# Fitting a nanobody to a cyanobacterial toxin

How can one small protein grip a surface that is greasy in some places and charged in others? Hydrophobic side chains gain from being buried, whereas charged ones give up their water reluctantly unless offered a partner. That was the problem posed by this site, which spans strands, loops and helices on a toxin from Cyanobacteriota.

Here is the target, possibly one domain of the toxin: MNFEWDEQKNELNISKHGFDFADAYRVFQLPIAVELDERNDYGEDRWIGIGLLDGRIVVIVYTEPDDKTIRIISLRKALTHERKRYEQYLKNRLV

And here is the starting binder, a nanobody: QVQLVESGGGLVQPGGSLRLSCAASGFFLSSYAYNWVRQPPGKGLEWVSGIGLFLGATTYADSVEGRFTIIRDNDKKMVYLQMTSLKTEDTAVYYCAREKVRLWADNYVVYDVEGQGTQVTVSS

Co-folded model of the target and the binder:
């Protein structure tokens, strides 16, 4: 699995949110709840995920240019309601 | 075209083994979670096993744990169910289903793509 990003967007993300896209690969190594935005039929499909990075619940936005590549768009700390949804996701998967 | 196709069902004796296959097309296999569900004759659907996204954990119903193994091969775009120590109660139509998570809806997990099913019959 390859990871790529726009370096100017990464610099903004570090400045604004304190997260480096170089660390994003670790989010995909743990349980992640993802939803595909299917409403844009003519644009690039965009995934919104809620997962874990270094003990913190994070929201990651990404695309998949091909079946072996993830392109990172943004990475930030989850808001309270997003954290609750992730906790519910984990509970539901444990049946 | 987004599609899942099951195969590998058949007639097998109790104690036997069988491997079911689920071929995926039209989407990236690694991006989703998958489940095997089964429908015994005259009964409703019963969840059997699941596998998460990417390197996600495998999970099993109590009735099959230790006997069945779910496997994902991202390169071959295949999900498998390896079944061993089969019992007559394992007789069912087996379906492979792709999971869809709805982050903001009350029903967080649904199956948005399913195959046609493959028949497994365990009979002496």
């Amino acid at each position: 699995m390859n990871f790529e990003w726009d370096e100017q967007k990464n610099e903004l993300n570090i400045s604004k949110h304190g997260f480096d896209f170089a660390d994003a690969y670790r989010v995909f190594q743990l349980p992640i709840a993802v939803e595909l935005d299917e409403r844009n039929d003519y644009g690039e499909d965009r995934w919104i995920g809620i997962g874990l990075l270094d003990g913190r619940i994070v929201v990651i936005v990404y695309t998949e240019p091909d079946d072996k590549t993830i392109r990172i768009i943004s990475l930030r700390k989850a808001l309270t309601h997003e954290r609750k949804r992730y906790e519910q996701y984990l509970k539901n998967r444990l049946v | 075209q987004v599609q899942l196709v099951e195969s590998g069902g058949g007639l097998v004796q109790p104690g036997g083994s069988l491997r079911l296959s689920c071929a995926a097309s039209g989407f990236f296999l690694s991006s989703y979670a998958y489940n095997w569900v089964r429908q015994p004759p005259g009964k409703g659907l019963e969840w059997v096993s699941g596998i998460g996204l990417f390197l996600g954990a495998t999970t099993y119903a109590d009735s099959v744990e230790g006997r069945f193994t779910i496997i994902r091969d991202n390169d071959k775009k295949m999900v498998y169910l390896q079944m061993t120590s089969l019992k007559t109660e394992d007789t069912a139509v087996y379906y492979c289903a792709r999971e869809k998570v709805r982050l903001w809806a009350d029903n967080y997990v649904v199956y948005d793509v399913e195959g046609q099913g493959t028949q497994v019959t365990v009979s002496s």

Every structure and binding outcome here came from computation rather than experiment. Residues are numbered sequentially along each chain, without an antibody numbering scheme. Each replacement was made in the best binder so far, the working design, and was judged against it. Only improvements were carried forward.

## 1. Trp104Gly

We begin with binder Trp104, which lay against His81, Glu82 and Arg85 on a target helix. With Trp104Gly, the complex was predicted to form much less readily. No reliable pose emerged. Glycine has no side chain, so the likely cost was the broad surface that the indole had laid over the helix.

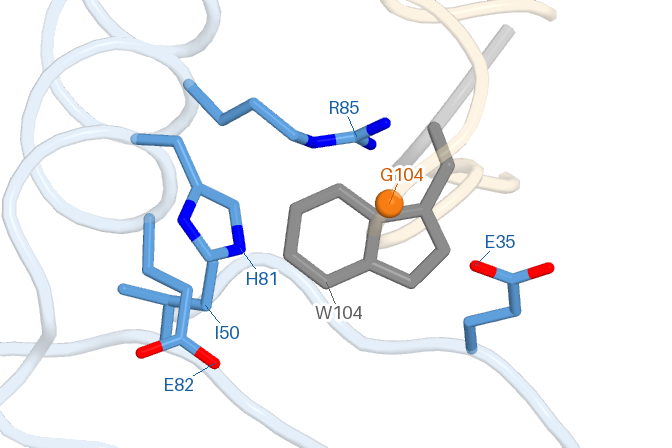
Trp104Gly, with the old side chain in gray, the new residue in orange, and target Glu35, Ile50, His81, Glu82 and Arg85 in blue. These views use one predicted model apiece and draw its polar contacts as dashes; some don't hold up in repeat predictions, and the text doesn't count them.

## 2. Leu103His

Next door, binder Leu103 touched target Ala33, Glu35, Ile48 and Ile50, and its backbone hydrogen-bonded to Glu35 and Arg85. What Leu103His did to predicted binding was weaken it severely. The binder could not be placed with confidence. A polar ring probably suited this largely aliphatic patch poorly.

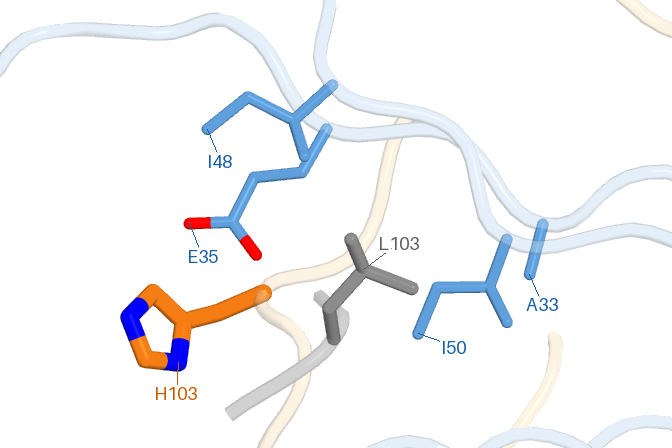
Leu103His beside target Ala33, Glu35, Ile48 and Ile50.

## 3. Ser30Leu

Binder Ser30 only grazed target Met1 and Asp67. Owing to Ser30Leu, the modelled complex weakened. There was no trustworthy pose, so contacts could not explain the loss.

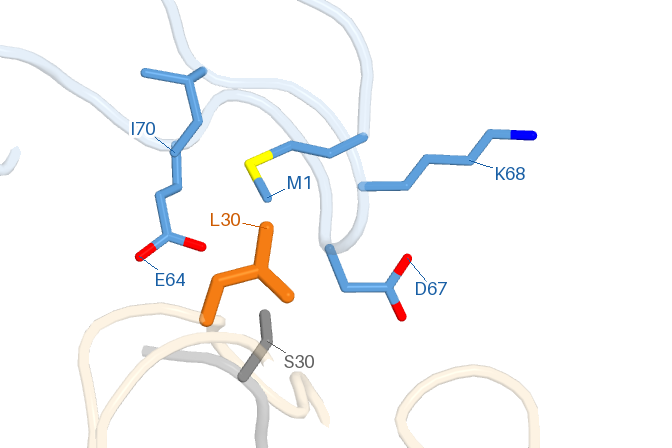
Ser30Leu near target Met1, Glu64, Asp67, Lys68 and Ile70.

## 4. Ala33Tyr + Ala105Trp

Here two binder alanines became aromatic. Ala33 had no lasting target contact, and Ala105 brushed target Arg85. When the binder underwent both replacements, its complex was expected to form far less readily. No dependable pose was found. Crowding was plausible, but either ring could have been responsible.

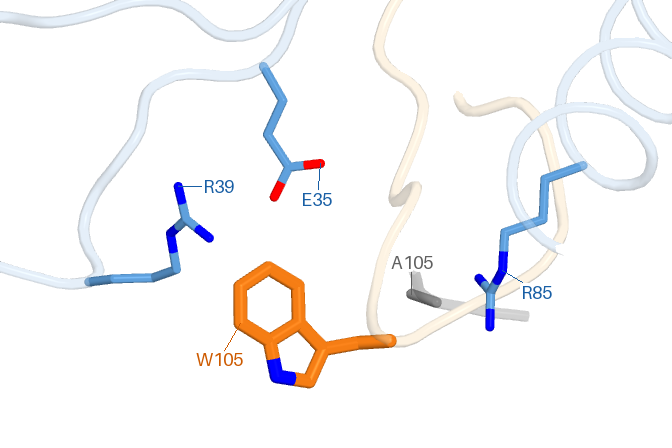
Ala105Trp with target Glu35, Arg39 and Arg85.

## 5. Phe54Ile

Binder Phe54 sat against a hydrophobic cluster of target Met1, Phe28 and Ile70. What Phe54Ile did to computed binding was strengthen it, and this became the working design.

Isoleucine kept those partners. Meanwhile, binder Leu53 and Leu55 reached target Phe28, and binder Ser30 hydrogen-bonded to the backbone of target Asp67. The smaller side chain may have let its neighbours settle closer.

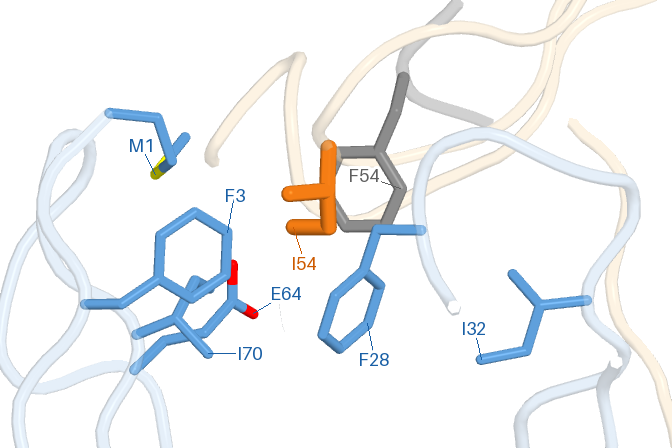
Phe54Ile among target Met1, Phe3, Phe28, Ile32, Glu64 and Ile70.

## 6. Ala33Val

Binder Ala33 still had no consistent partner on the target. Owing to Ala33Val, the predicted complex weakened.

Valine merely skimmed target Ile32, Val34, Tyr89 and Arg93. Although contacts appeared elsewhere, binder Leu53 lost target Val34, and binder Ile54 and Leu55 lost target Phe28. The extra bulk seemed to have disturbed that hydrophobic loop's fit.

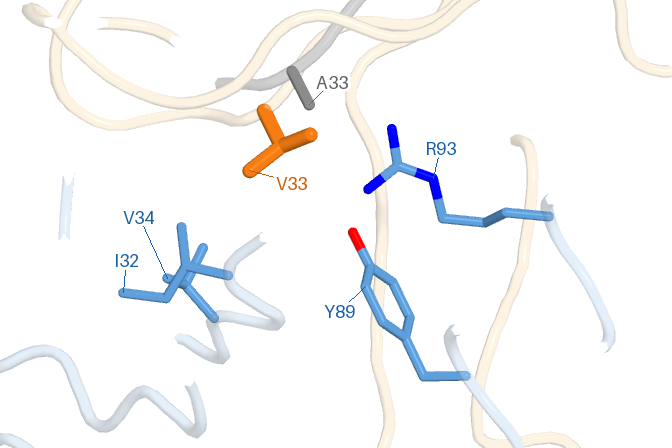
Ala33Val facing target Ile32, Val34, Tyr89 and Arg93.

## 7. Leu103Asp

Recall that binder Leu103 nestled among target Ala33, Glu35, Ile48 and Ile50. With Leu103Asp, the complex was predicted to form less readily.

Aspartate held no stable contact, and the backbone hydrogen bonds disappeared. In the rearranged interface, binder Tyr32 lost target Trp47, and binder Glu99 lost target Tyr89. A carboxylate was presumably unwelcome among hydrocarbon groups and beside a glutamate.

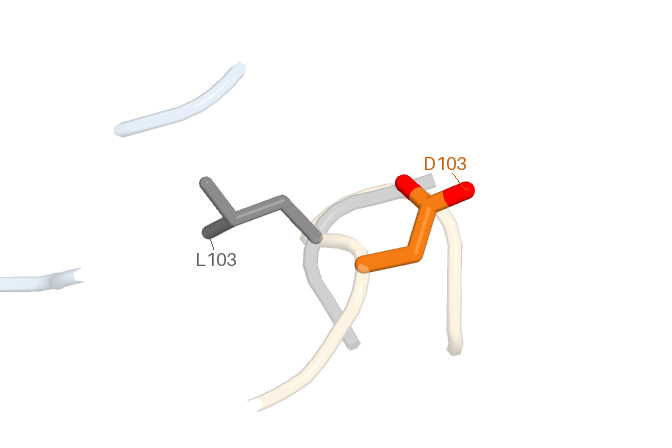
Leu103Asp, with the old binder overlaid on the new pose and no target residue near enough to draw.

## 8. Val101Glu

Binder Val101 rested on target Ala33 and Tyr89. What Val101Glu did to modelled binding was weaken it greatly. The pose became uncertain, but the cost of burying a charge at a hydrophobic contact was a likely cause.

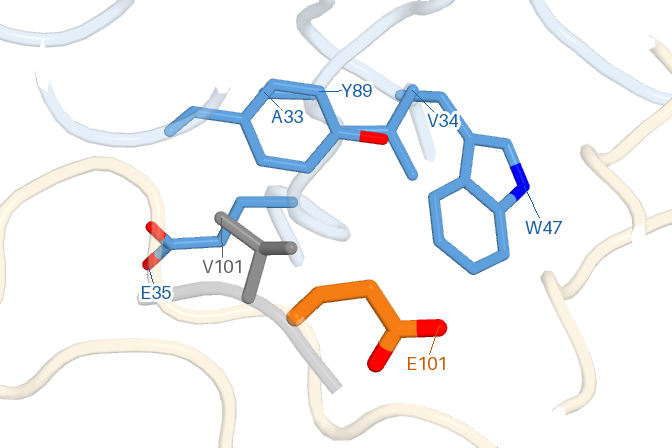
Val101Glu with target Ala33, Val34, Glu35, Trp47 and Tyr89.

## 9. Phe28Arg

Now consider the binder's own Phe28, which leaned on Asp66 and Asp67 in a target loop. Owing to Phe28Arg, the computed complex strengthened, and arginine joined the working design.

It kept those contacts, formed salt bridges with target Glu64 and Asp67, and hydrogen-bonded to the Glu64 backbone. Elsewhere, binder Thr59 gained a hydrogen bond to target Arg93, while binder Ser30 lost its bond to target Asp67. The simplest reading was that an acidic loop had found a complementary charge.

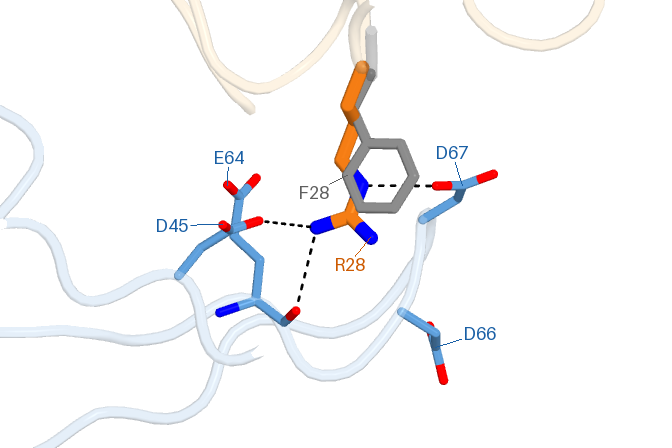
Phe28Arg near target Asp45, Glu64, Asp66 and Asp67.

## 10. Ala105Asp + Tyr108Leu

The backbone of binder Ala105 hydrogen-bonded to target Arg85. Binder Tyr108 lay along target Arg85 and Gln88, hydrogen-bonding to the latter. With Ala105Asp + Tyr108Leu, the complex was expected to form more readily, and both were carried forward.

Asp105 kept the backbone bond. Leu108 gave up the hydrogen bond but extended its packing to target Tyr89, while binder Leu103 lost target Ala33. Either better packing or an acid near Arg85 might have helped, and this design alone could not separate them.

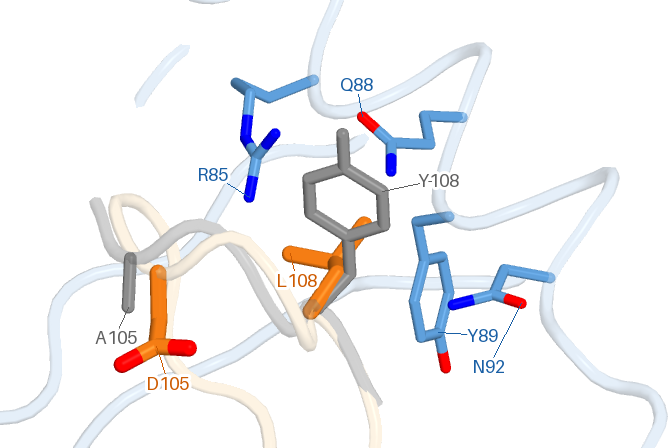
Ala105Asp + Tyr108Leu alongside target Arg85, Gln88, Tyr89 and Asn92.

## 11. Leu53Pro

Binder Leu53 touched target Phe28, Ile32 and Val34. What Leu53Pro did to predicted binding was strengthen it, so proline entered the working design.

Proline retained only Ile32 and Val34, and binder Leu55 lost target Gln29, so contacts did not explain the gain. Perhaps the ring held the loop in a useful shape.

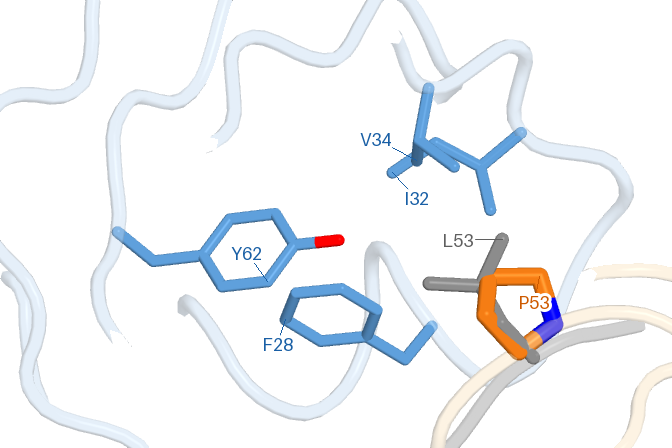
Leu53Pro beside target Phe28, Ile32, Val34 and Tyr62.

## 12. Asp105Ala

Binder Asp105 held target Arg85 through its backbone. After Asp105Ala, the modelled complex stayed about as stable as before, and the working design kept aspartate.

Alanine made the same bond. This reversal also told us that Tyr108Leu probably supplied the benefit of the earlier pair.

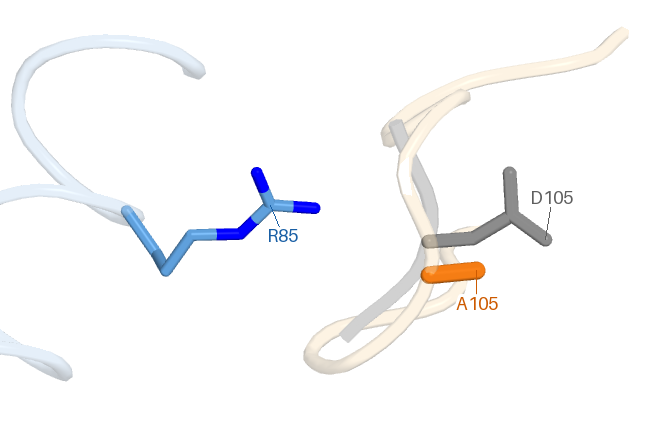
Asp105Ala with target Arg85.

## 13. Asp106Gln

Binder Asp106 made only glancing contact with target Gln88. With Asp106Gln, the complex was predicted to form about as readily, and aspartate stayed. Glutamine just brushed target Arg85 and Gln88, suggesting a position too peripheral to matter much.

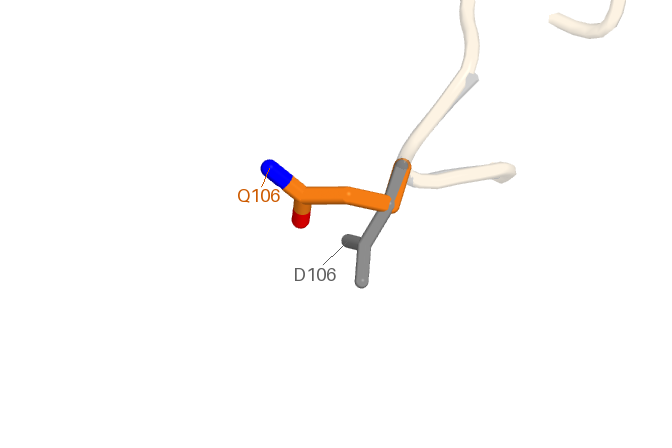
Asp106Gln, with no target residue close enough to be shown.

## 14. Arg28His

Binder Arg28 lay against target Glu64, Asp66 and Asp67, with salt bridges to Glu64 and Asp67. What Arg28His did to computed binding was weaken it.

Histidine touched only Asp67, and binder Trp104 lost target Glu82 and Arg85. Being shorter and mostly neutral, histidine apparently could not sustain the salt bridges.

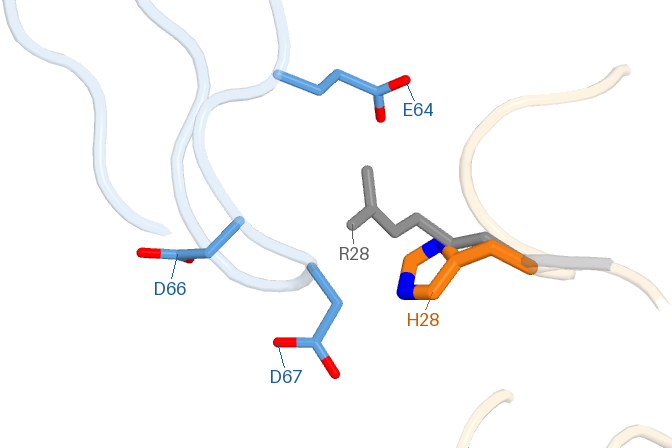
Arg28His facing target Glu64, Asp66 and Asp67.

## 15. Leu55Gly

Binder Leu55 covered target Met1, Phe3, Tyr25 and Phe28. Owing to Leu55Gly, the predicted complex weakened. Glycine scarcely reached Phe28, so lost hydrophobic burial was the likely cause, perhaps along with a floppier loop.

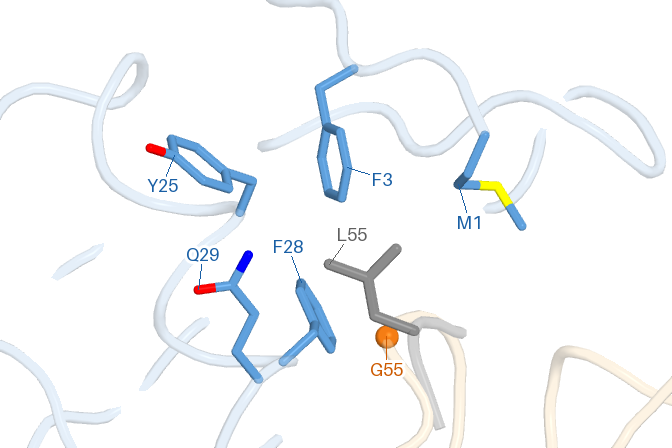
Leu55Gly among target Met1, Phe3, Tyr25, Phe28 and Gln29.

## 16. Ala57Lys

Binder Ala57 sat against target Gln29, Leu30 and Pro31. When the binder underwent Ala57Lys, its complex was expected to form less readily. Lysine touched the same residues, so the contacts offered no explanation. One possibility was the cost of partly burying an unpaired charge.

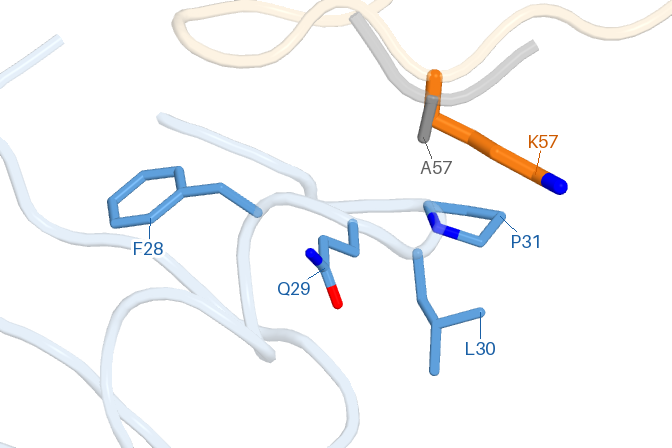
Ala57Lys beside target Phe28, Gln29, Leu30 and Pro31.

## 17. Ala57Tyr

What about a ring in place of that alanine, against the same target loop? Ala57Tyr left predicted binding essentially as it was, and alanine stayed.

Tyrosine kept the loop contacts, and binder Trp47 picked up target Val95. Bulk therefore seemed acceptable, making charge the likelier problem with lysine.

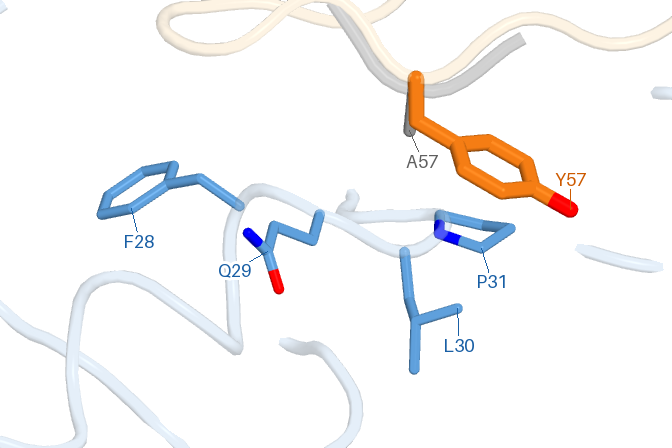
Ala57Tyr beside target Phe28, Gln29, Leu30 and Pro31.

## 18. Arg28Leu

We return to binder Arg28 and its salt bridges with target Glu64 and Asp67. Owing to Arg28Leu, the modelled complex weakened.

Leucine hardly reached Asp67, and binder Leu55 lost target Tyr25. Phenylalanine, histidine and leucine had all ranked below arginine, which pointed to a preference for positive charge with a long reach.

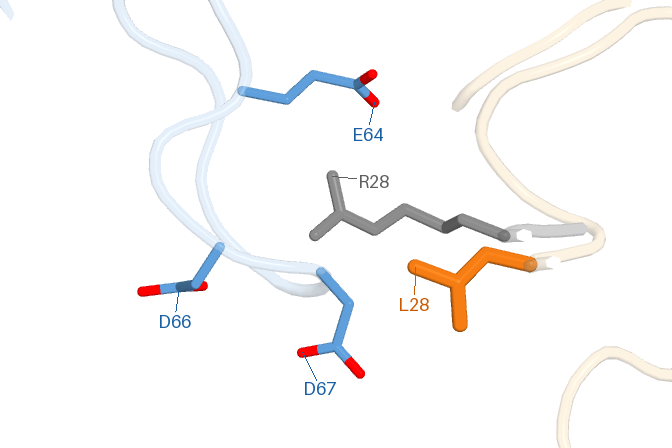
Arg28Leu near target Glu64, Asp66 and Asp67.

## 19. Asp105Gly

Binder Asp105 still offered its backbone to target Arg85. With Asp105Gly, the complex was predicted to form about as readily, leaving the working design unchanged.

Glycine preserved the bond, and the backbone of binder Arg102 also bonded to Arg85. As with alanine, the main chain appeared to do the work.

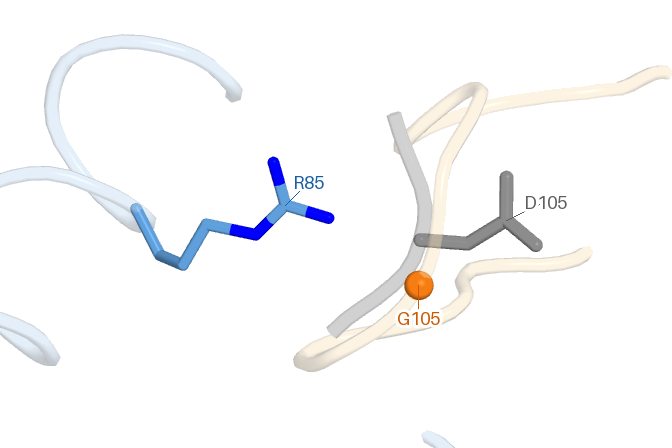
Asp105Gly with target Arg85.

## What the predictions favored

The best design carried Phe28Arg + Leu53Pro + Phe54Ile + Ala105Asp + Tyr108Leu. Its interface was confidently modelled, and its predicted binding was far better than the starting binder's.

Here is its sequence: QVQLVESGGGLVQPGGSLRLSCAASGFRLSSYAYNWVRQPPGKGLEWVSGIGPILGATTYADSVEGRFTIIRDNDKKMVYLQMTSLKTEDTAVYYCAREKVRLWDDNLVVYDVEGQGTQVTVSS

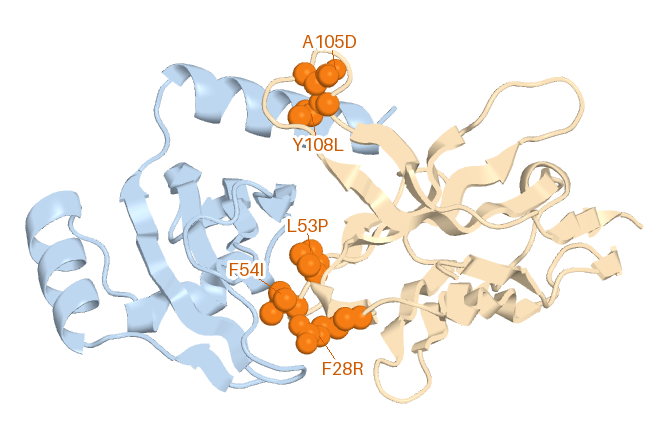
The whole final complex, with the target in pale blue, the binder in pale orange, and side chains that differ from the start as orange spheres.

So what did this target want from a binder? Opposite its acidic loop, the predictions favored a long, positive side chain, arginine, at binder position 28. Over the hydrophobic surface around target Phe28 and Val34, they favored the nonpolar binder run of Pro53, Ile54 and Leu55.

Where the target's strands met its helix, they favored aliphatic side chains at binder positions 101, 103 and probably 108, and a broad aromatic ring at 104. Backbone hydrogen bonds from binder positions 103 and 105 accompanied that packing. Position 105 accepted aspartate, alanine or glycine, 106 accepted glutamine, and 57 accepted tyrosine.

The predictions argued against polar or charged replacements at binder positions 101 and 103, lysine at 57, added bulk at 30 or 33, and stripping Leu55 or Trp104 down to glycine.